# Substitutions in a minibinder against an AraC-type domain protein

The starting design is an 85-residue, four-helix minibinder that lays its first and fourth helices against the strands and loops of its target, an AraC-type arabinose-binding/dimerisation domain-containing protein from an unclassified Halothiobacillus. All structures and binding effects described here come from computation, not experiment.

Target sequence: MRGVHPVIRVSIMAESARQKSKKQRLRHPYVRHRALSAAEILGDHASKRMLLPETAWGLSVHELELPCGAQTCALGEHDQEIIWQITAGSGLMMLGAEQFAVVPGDVIYIQPDTAHSIRSMASTPLRINCIRHARCFSSP

Starting design: MSRRDADESSAEAFLFLAEVFKALRRGEAPSEEERERVLRILRREYPGIAPEAEEAFREAAGAGSPEERRRAARQALRIVSRWSS

Modelled complex:
């Protein structure tokens, strides 16, 4: 009986699943230009790109791109800290009770469970990197 | 000028939405006046998501029990928060 390779095919499936779970643990530097990530269209020509692979340890980063006039609406149900970094375009942001304009280079810290929304105002599409951490720190 | 409803700022409107949806998450039903104001705000401020958001809000606001309302409210929040902050 040789069993190592064929006997472990169920183990290989389980090992592959565990290896894919452990592959959510990047072990090396990760460098990718945003254009290499596929855009998921969200309706109204807005789009989302996942900028980190699922194997990242405890961060997620995605890009939102909103054409002029498009806007987001988040009504507060999140238990992570969120950072928005504006990389292109401009917008009008609502954060809690505050309203302010944003331009490329701005970084916005969004506290847990805080309502927020942003509207793209310029003809250049609004582009935002959205950075979140795993819930282990926001949710005691 | 008896009210600022005709001149309601985007900030006031957004805060009102947040408060009503927070109450829905707790299983609390909005009043008829609150329901109508939410629908007006969604149409005025968020036209790109308004049809889906209105439907989801009506489902949650009209739920028959606090448990159903909490469940429908979370679904409504997913739909209203279309970008998944």
């Amino acid at each position: 009986m040789r069993g190592v390779h064929p006997v472990i095919r169920v183990s290989i499936m389980a090992e592959s699943a565990r290896q894919k779970s452990k592959k959510q643990r990047l072990r090396h530097p990760y460098v990718r230009h945003r254009a290499l990530s596929a855009a998921e269209i969200l309706g109204d020509h807005a789009s989302k790109r996942m900028l980190l692979p699922e194997t990242a340890w405890g961060l997620s980063v995605h890009e939102l791109e909103l054409p002029c006039g498009a806007q987001t609406c988040a009504l507060g149900e999140h238990d992570q800290e969120i950072i928005w970094q504006i990389t292109a375009g401009s917008g009008l942001m609502m954060l809690g009770a505050e309203q302010f304009a944003v331009v490329p280079g701005d970084v916005i810290y969004i506290q847990p469970d805080t309502a927020h929304s942003i509207r793209s105002m310029a003809s250049t599409p609004l582009r935002i990197n959205c950075i979140r951490h795993a819930r282990c720190f926001s949710s005691p | 000028m008896s009210r600022r409803d005709a001149d309601e700022s985007s900030a006031e409107a957004f805060l009102f939405l947040a408060e009503v949806f927070k109450a829905l998450r707790r299983g609390e039903a909005p009043s008829e006046e609150e329901r109508e104001r939410v629908l007006r705000i969604l149409r005025r401020e968020y036209p790109g998501i308004a049809p889906e958001a209105e439907e989801a809000f009506r489902e949650a606001a009209g739920a028959g029990s606090p448990e159903e309302r909490r469940r429908a409210a979370r679904q409504a929040l997913r739909i209203v928060s279309r970008w998944s902050s």

Binder Phe14, Leu17, Phe21, Leu77 and Val80 surround target Leu75, with Phe14 also reaching Cys73, Met94 and Ala115 to Ser117. Binder Arg25 forms salt bridges with target Glu77 and Asp113. Binder Tyr46 rests against target Gln71 and Cys73, and binder Trp83 covers a patch that includes target Leu42 and Leu64. This design is the first running best, and substitutions are carried forward only when a mutant improves on the running best.

## A18L/P47L

The A18L/P47L mutant's affinity is estimated to be lower than that of the running best. In helix 1, Leu18 presses against target Leu75 and Ala115, which alanine only grazes, while Leu47 brushes target Asp44. Crowding at position 18 or loss of a loop-stiffening proline could be responsible.

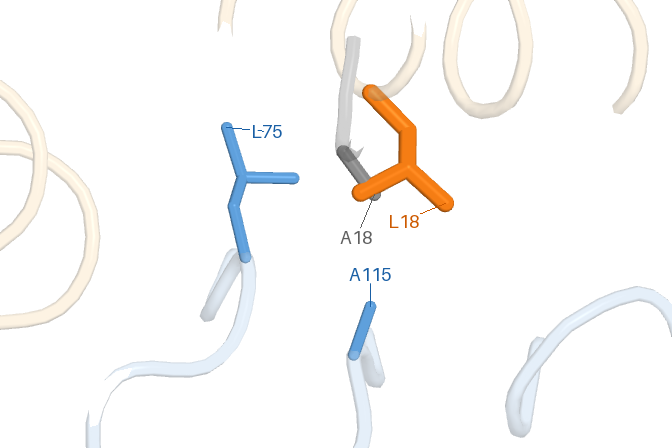
A18L beside target Leu75 and Ala115, with the old side chain in gray, the new one in orange and target residues in blue. Throughout, dashed lines are the polar contacts of just the one model drawn; some don't hold up in repeat predictions, and the text doesn't count them.

## R35E/V80M/S81N/S85N

For R35E/V80M/S81N/S85N, predicted affinity is higher, and this mutant becomes the running best. In helix 4, Ser81 hydrogen-bonds to the backbone of target Cys73, whereas the longer Asn81 reaches that of Gly76 and Glu77. Terminal Asn85 exchanges serine's bond to target His116 for one from its own backbone to Arg132. Met80 keeps valine's partners, and position 35 stays off the interface. An amide plausibly suits the target's loop backbone, but no substitution is tested alone here.

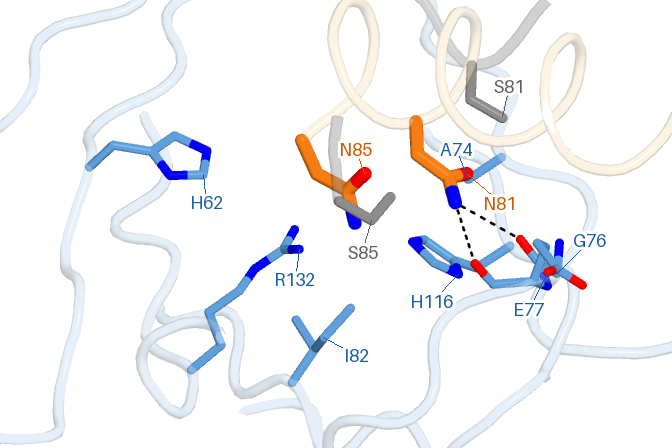
S85N and S81N with target residues including Ala74, Gly76, Glu77, His116 and Arg132.

## F14L/Y46F

In silico, the F14L/Y46F mutant's affinity is on par with the running best. Leu14 keeps target Ala115 to Ser117 but gives up Cys73, Leu75 and Met94, and Phe46 loses target Thr72. New backbone hydrogen bonds from binder Ser10 and Ala11 to target Gln99 may compensate.

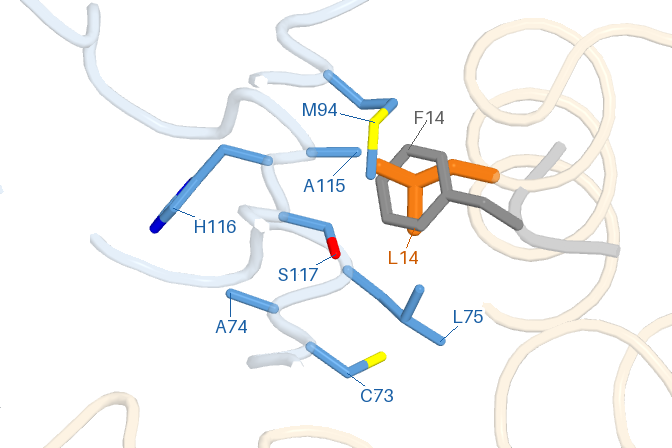
F14L with target residues including Cys73, Leu75, Met94 and His116.

## L17I/Y46F

Under L17I/Y46F, binding is predicted to be worse. Ile17 still meets target Leu75, but Phe46, lacking the hydroxyl, again loses Thr72. Binder Phe14 also leaves target Cys73, and Leu15 leaves Met94 and Ala97. A β-branched isoleucine may shift helix 1, although its effect cannot be separated from that of Y46F.

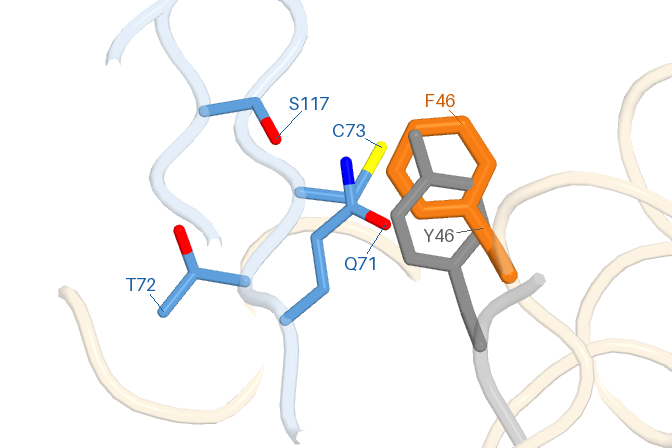
Y46F with target Gln71, Thr72, Cys73 and Ser117.

## F21I

The F21I mutant's affinity is estimated to fall below that of the running best. Both side chains reach target Leu75 from helix 1, so the contacts alone do not explain the loss. The broad aromatic ring may cover that leucine more fully.

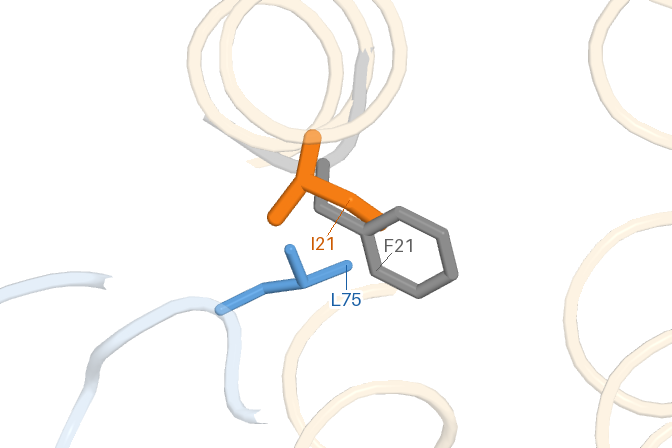
F21I beside target Leu75.

## M80V/S84I

For M80V/S84I, computed affinity is lower than for the running best. Val80 retains target Cys73 and Leu75. Ile84 settles against target Thr72, which serine only skims, and binder Tyr46 loses that same threonine. A bulky residue at the end of helix 4 may compete with Tyr46 for space.

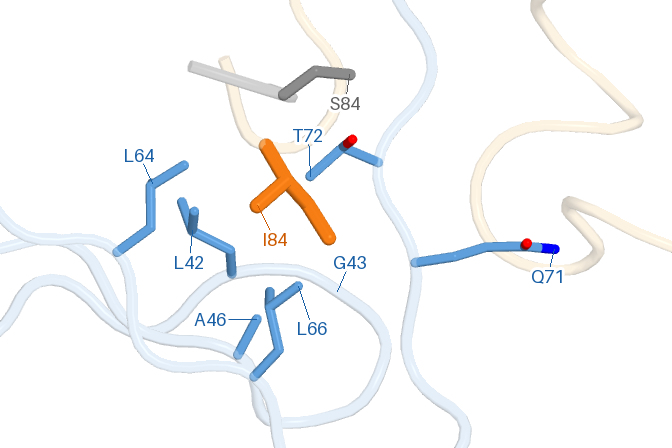
S84I with target residues including Leu42, Leu64, Gln71 and Thr72.

## Y46L

In silico, the Y46L mutant's affinity declines relative to the running best. Leucine in this binder loop keeps target Gln71 and Cys73 but misses Thr72, and neighbouring Glu45 loses a hydrogen bond to target Gln71. This single change suggests that the longer, polar-tipped tyrosine spans the strand better.

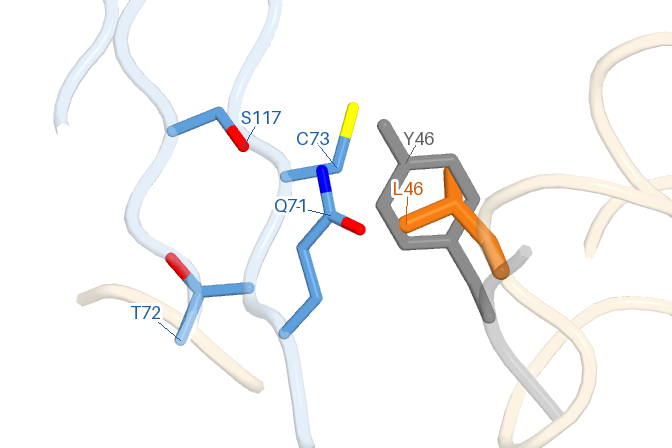
Y46L with target Gln71, Thr72, Cys73 and Ser117.

## F14L/R74P/M80F/N85D

Under F14L/R74P/M80F/N85D, modelled binding is essentially unaffected. Leu14 loses target Cys73 and Leu75, both of which Phe80 contacts as methionine does. Pro74 gives up arginine's contact with target Glu77, and Asp85 bonds to target His116 instead of Arg132. As in the earlier F14L mutant, binder Ser10 and Ala11 gain backbone bonds to target Gln99, possibly offsetting the losses.

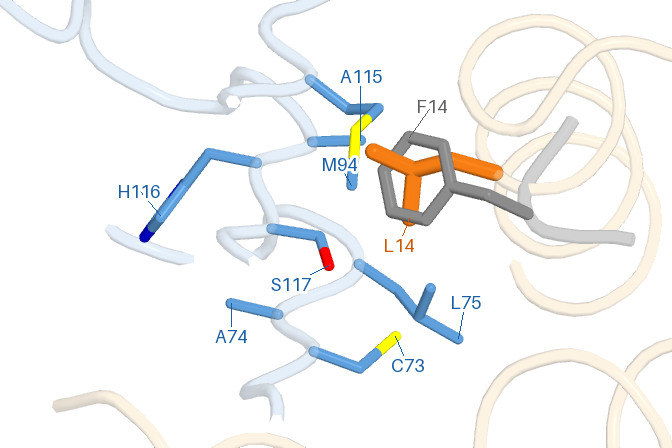
F14L with target residues including Cys73, Leu75, Met94 and Ala115 to Ser117.

## A11S

The A11S mutant's affinity is estimated to be close to that of the running best. Serine, like alanine, lies against target Met94, so this helix 1 site appears to accept a small hydroxyl. Binder Met80 loses target Leu75 without evident cost.

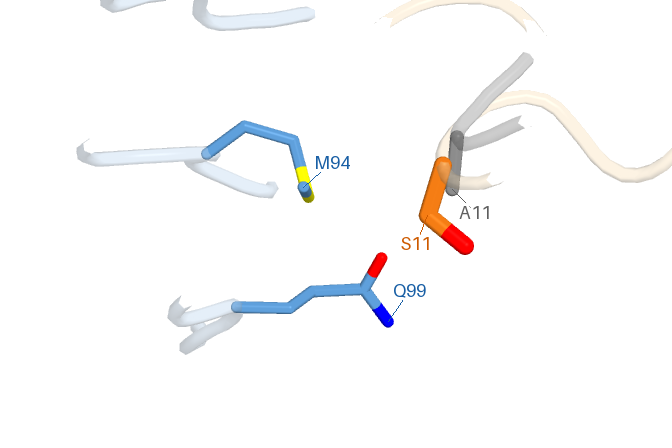
A11S with target Met94 and Gln99.

## A18P/R74L

For A18P/R74L, predicted affinity is far lower than for the running best. Pro18 sits against target Leu75 and Ala115, but binder Phe14 loses target Cys73 and Leu75, and Leu15 loses Met94. Leu74 lacks arginine's contact with target Glu77. Proline has no backbone amide hydrogen and probably distorts helix 1, whereas an earlier mutant tolerates the loss of Arg74.

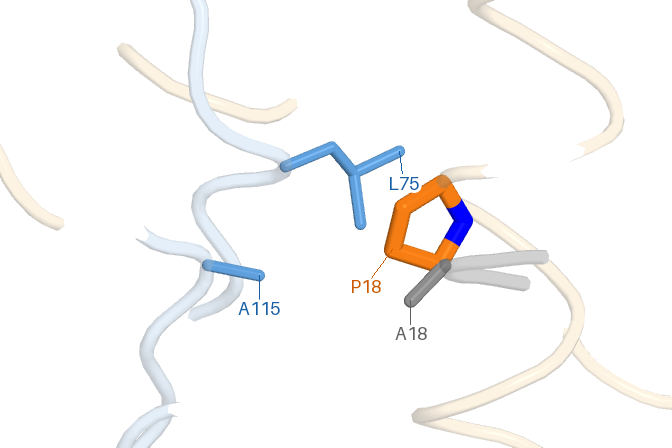
A18P beside target Leu75 and Ala115.

## Y46F/R74E

In silico, the Y46F/R74E mutant's affinity drops below the running best. Phe46 again loses target Thr72, and Glu74 in helix 4 places a negative charge near target Glu77. Helix 1 also sheds contacts with target Met94 and Cys73. Repulsion and reduced packing may both contribute.

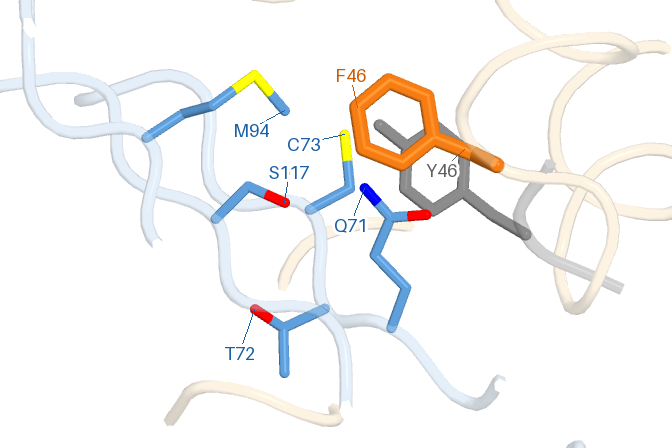
Y46F with target Gln71, Thr72, Cys73, Met94 and Ser117.

## A11V/L17R

Under A11V/L17R, binding is expected to be far worse. In the running best, Ala11 meets target Met94 and Leu17 meets target Leu75. The mutant cannot be placed reliably on the target, so its contacts are unknown. A charged arginine within the nonpolar cluster is a likely cause, though valine's bulk may also matter.

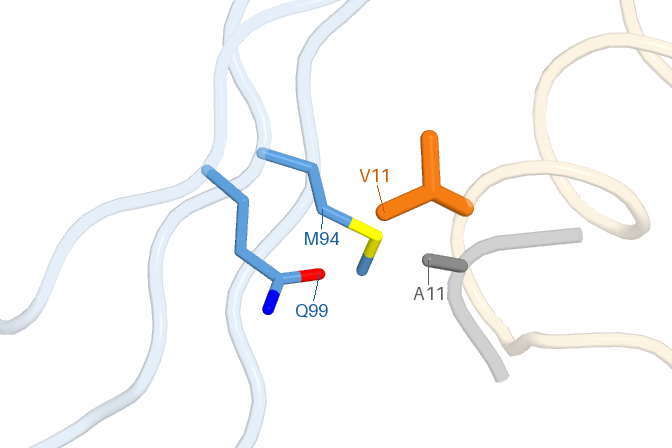
A11V with target Met94 and Gln99.

## L77Y

The L77Y mutant's affinity is estimated to be lower than that of the running best. In helix 4, Tyr77 keeps target Leu75 and Glu77 and adds Gly76, and the binder's C-terminus gains backbone hydrogen bonds. However, binder Arg25 loses its salt bridge to target Glu77, and Ala11 and Leu15 leave target Met94. The larger ring seems to gain contact at the expense of helix 1.

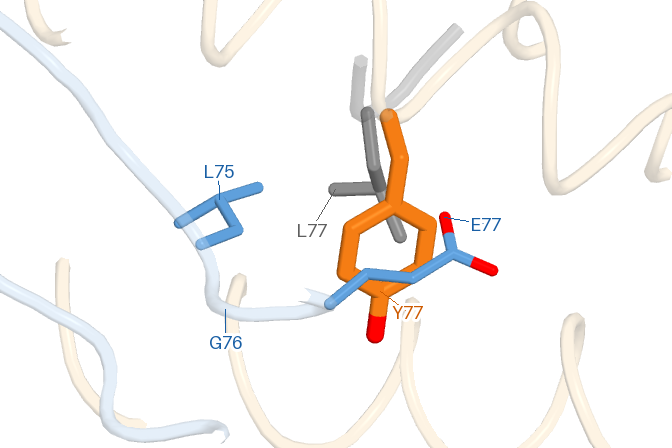
L77Y with target Leu75, Gly76 and Glu77.

## A18V/W83F

For A18V/W83F, computed affinity is higher, and both substitutions enter the running best. Val18 rests against target Ala115, which alanine scarcely reaches. In helix 4, Phe83 contacts target Leu42 and Thr72, where tryptophan contacts Leu42 and Gly43. Binder Asn85 gains a backbone bond to target Lys48, while Met80 loses target Cys73. Valine may fill a small gap and the smaller ring may sit better on the strands, but their shares are unresolved.

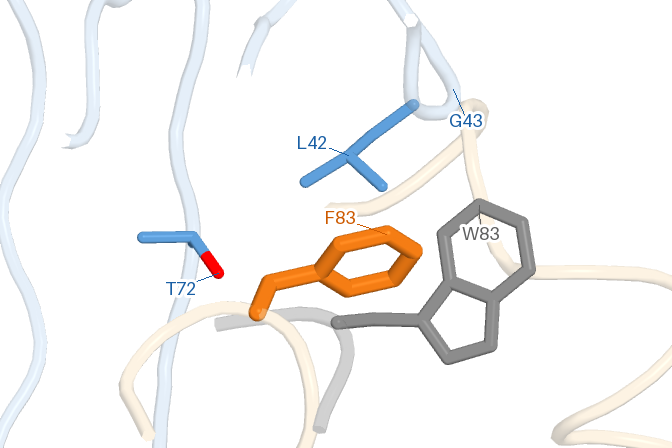
W83F with target Leu42, Gly43 and Thr72.

## F14S/L77E/M80Q/R82K

In silico, the F14S/L77E/M80Q/R82K mutant's affinity declines sharply, and no dependable binding mode emerges. Binder Phe14, Leu77 and Met80 all enclose target Leu75 in the running best, whereas Arg82 only brushes target Lys48. The polar replacements probably dismantle that hydrophobic enclosure, and the new glutamate may also repel target Glu77.

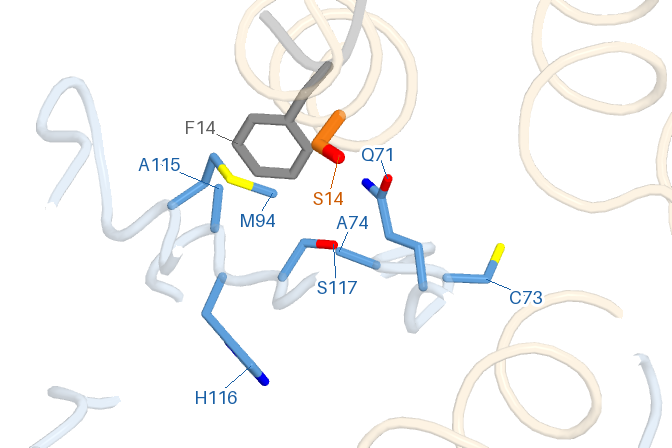
F14S with target residues including Cys73, Met94 and Ala115 to Ser117.

## M80V

Under M80V, predicted binding is better, making this mutant the running best. Met80 here touches only target Leu75, while valine, the original residue, also engages Cys73. Further along, binder Arg82 gains a backbone bond to target Lys48, Ser84 bonds to target Thr72, and Asn85 meets target Ile82. The compact side chain may let the end of helix 4 seat more closely. This points to S84I as the liability in M80V/S84I, although the backgrounds differ.

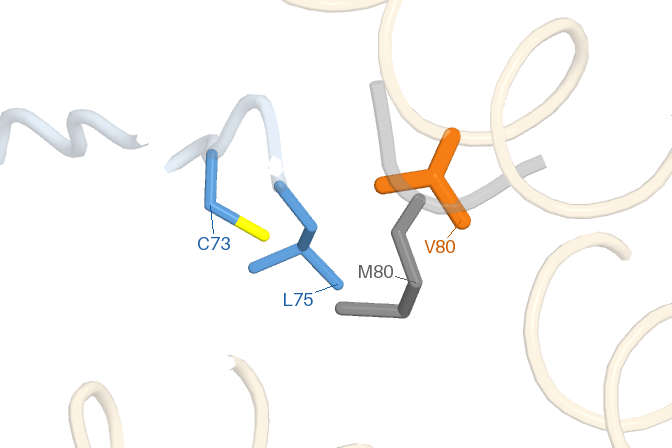
M80V with target Cys73 and Leu75.

## E59V/R82Y

The E59V/R82Y mutant's affinity is estimated to be far below that of the running best. Position 59, in helix 3, has no lasting target contact with either residue. Tyr82 hydrogen-bonds to target Glu40 in place of the backbone bond to Lys48. Binder Ser84 gains target Ala74 but loses its bond to Thr72, and Asn85 loses target Ile82 and Trp84. Tyrosine may pull the C-terminus aside, or valine may destabilise helix 3.

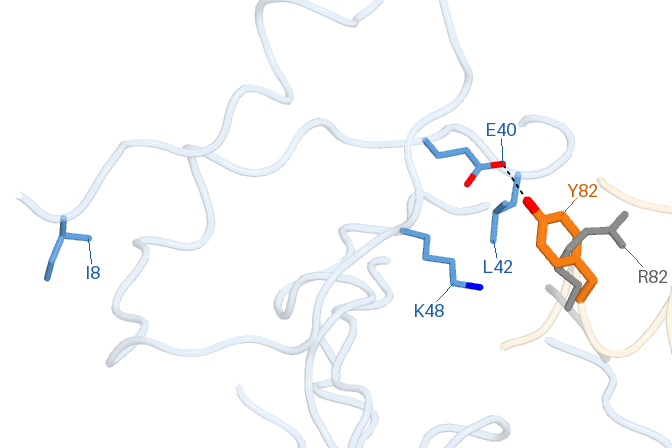
R82Y with target Ile8, Glu40, Leu42 and Lys48.

## E59P

For E59P, modelled affinity is far lower than for the running best. Neither residue engages the target, yet the interface rearranges. Binder Leu17 loses target Leu75, Arg25 its salt bridge to Glu77, and Tyr46 its contact with Thr72. New contacts, including a salt bridge from binder Arg74 to target Glu77, do not compensate. Proline probably disturbs helix 3 and thereby shifts the binding face.

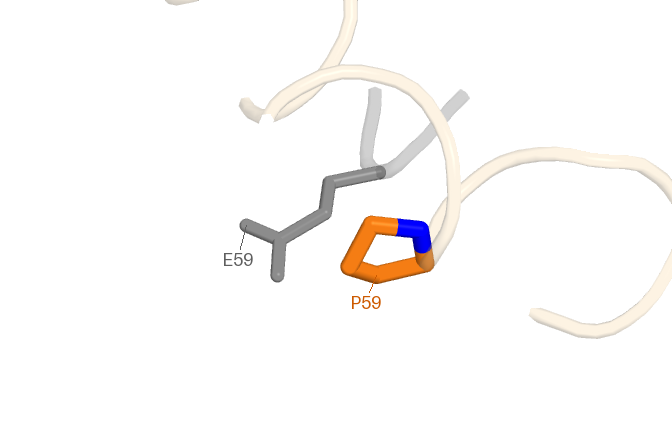
E59P, with the old binder laid onto the new pose and no target residue near enough to draw.

## A11S/E45Q/I49V/F83R

In silico, the A11S/E45Q/I49V/F83R mutant's affinity declines relative to the running best. In helix 2, neutral Gln45 keeps its hydrogen bonds to target Gln71 but lacks glutamate's salt bridge to Arg119. Arg83 retains target Leu42 and loses Thr72, Val49 loses a faint contact with target Cys73, and Ser11 still meets target Met94. Binder Val80 and Asn85 also shed contacts. Since A11S alone is about neutral in an earlier background, the lost salt bridge and aromatic ring are likelier causes.

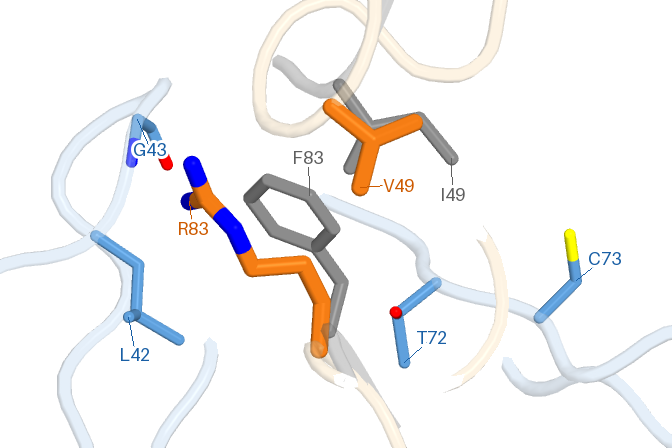
F83R and I49V with target Leu42, Gly43, Thr72 and Cys73.

## The A18V/R35E/S81N/W83F/S85N design

The overall best is the design produced by the single M80V substitution. It differs from the start by A18V/R35E/S81N/W83F/S85N, with position 80 back at valine. Its predicted binding is far better than that of the start, and its interface is modelled with confidence.

Final design: MSRRDADESSAEAFLFLVEVFKALRRGEAPSEEEEERVLRILRREYPGIAPEAEEAFREAAGAGSPEERRRAARQALRIVNRFSN

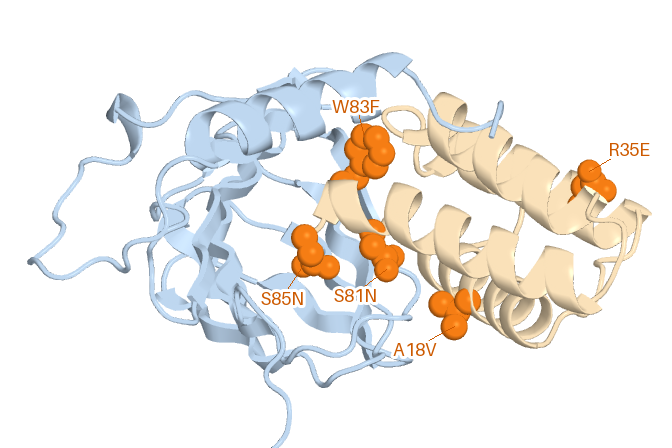
The whole final complex, with the target in pale blue, the binder in pale orange and side chains that differ from the start as orange spheres.

The predictions favor a hydrophobic enclosure for target Leu75 and the adjoining surface, built from binder Phe14, Leu17, Phe21, Leu77 and Val80. Shape matters within it: single substitutions favor phenylalanine over isoleucine at 21, leucine over tyrosine at 77, and valine over methionine at 80. Leucine at 14 is tolerated in combination, and position 11 accepts alanine or serine. Val18 and Phe83 are favored as a pair, and Tyr46 suits the target strand from Gln71 to Cys73.

Around this core, the favored design matches charges, with binder Arg25 facing target Glu77 and Asp113, and binder Glu45 facing target Arg119. Its small polar Asn81, Ser84 and Asn85 anchor the C-terminus through hydrogen bonds, though their individual contributions are not isolated. The predictions argue against proline at 59 and, on evidence from combined substitutions, against proline at 18, polar or charged residues around target Leu75, acidic residues near target Glu77, and tyrosine at 82 or isoleucine at 84.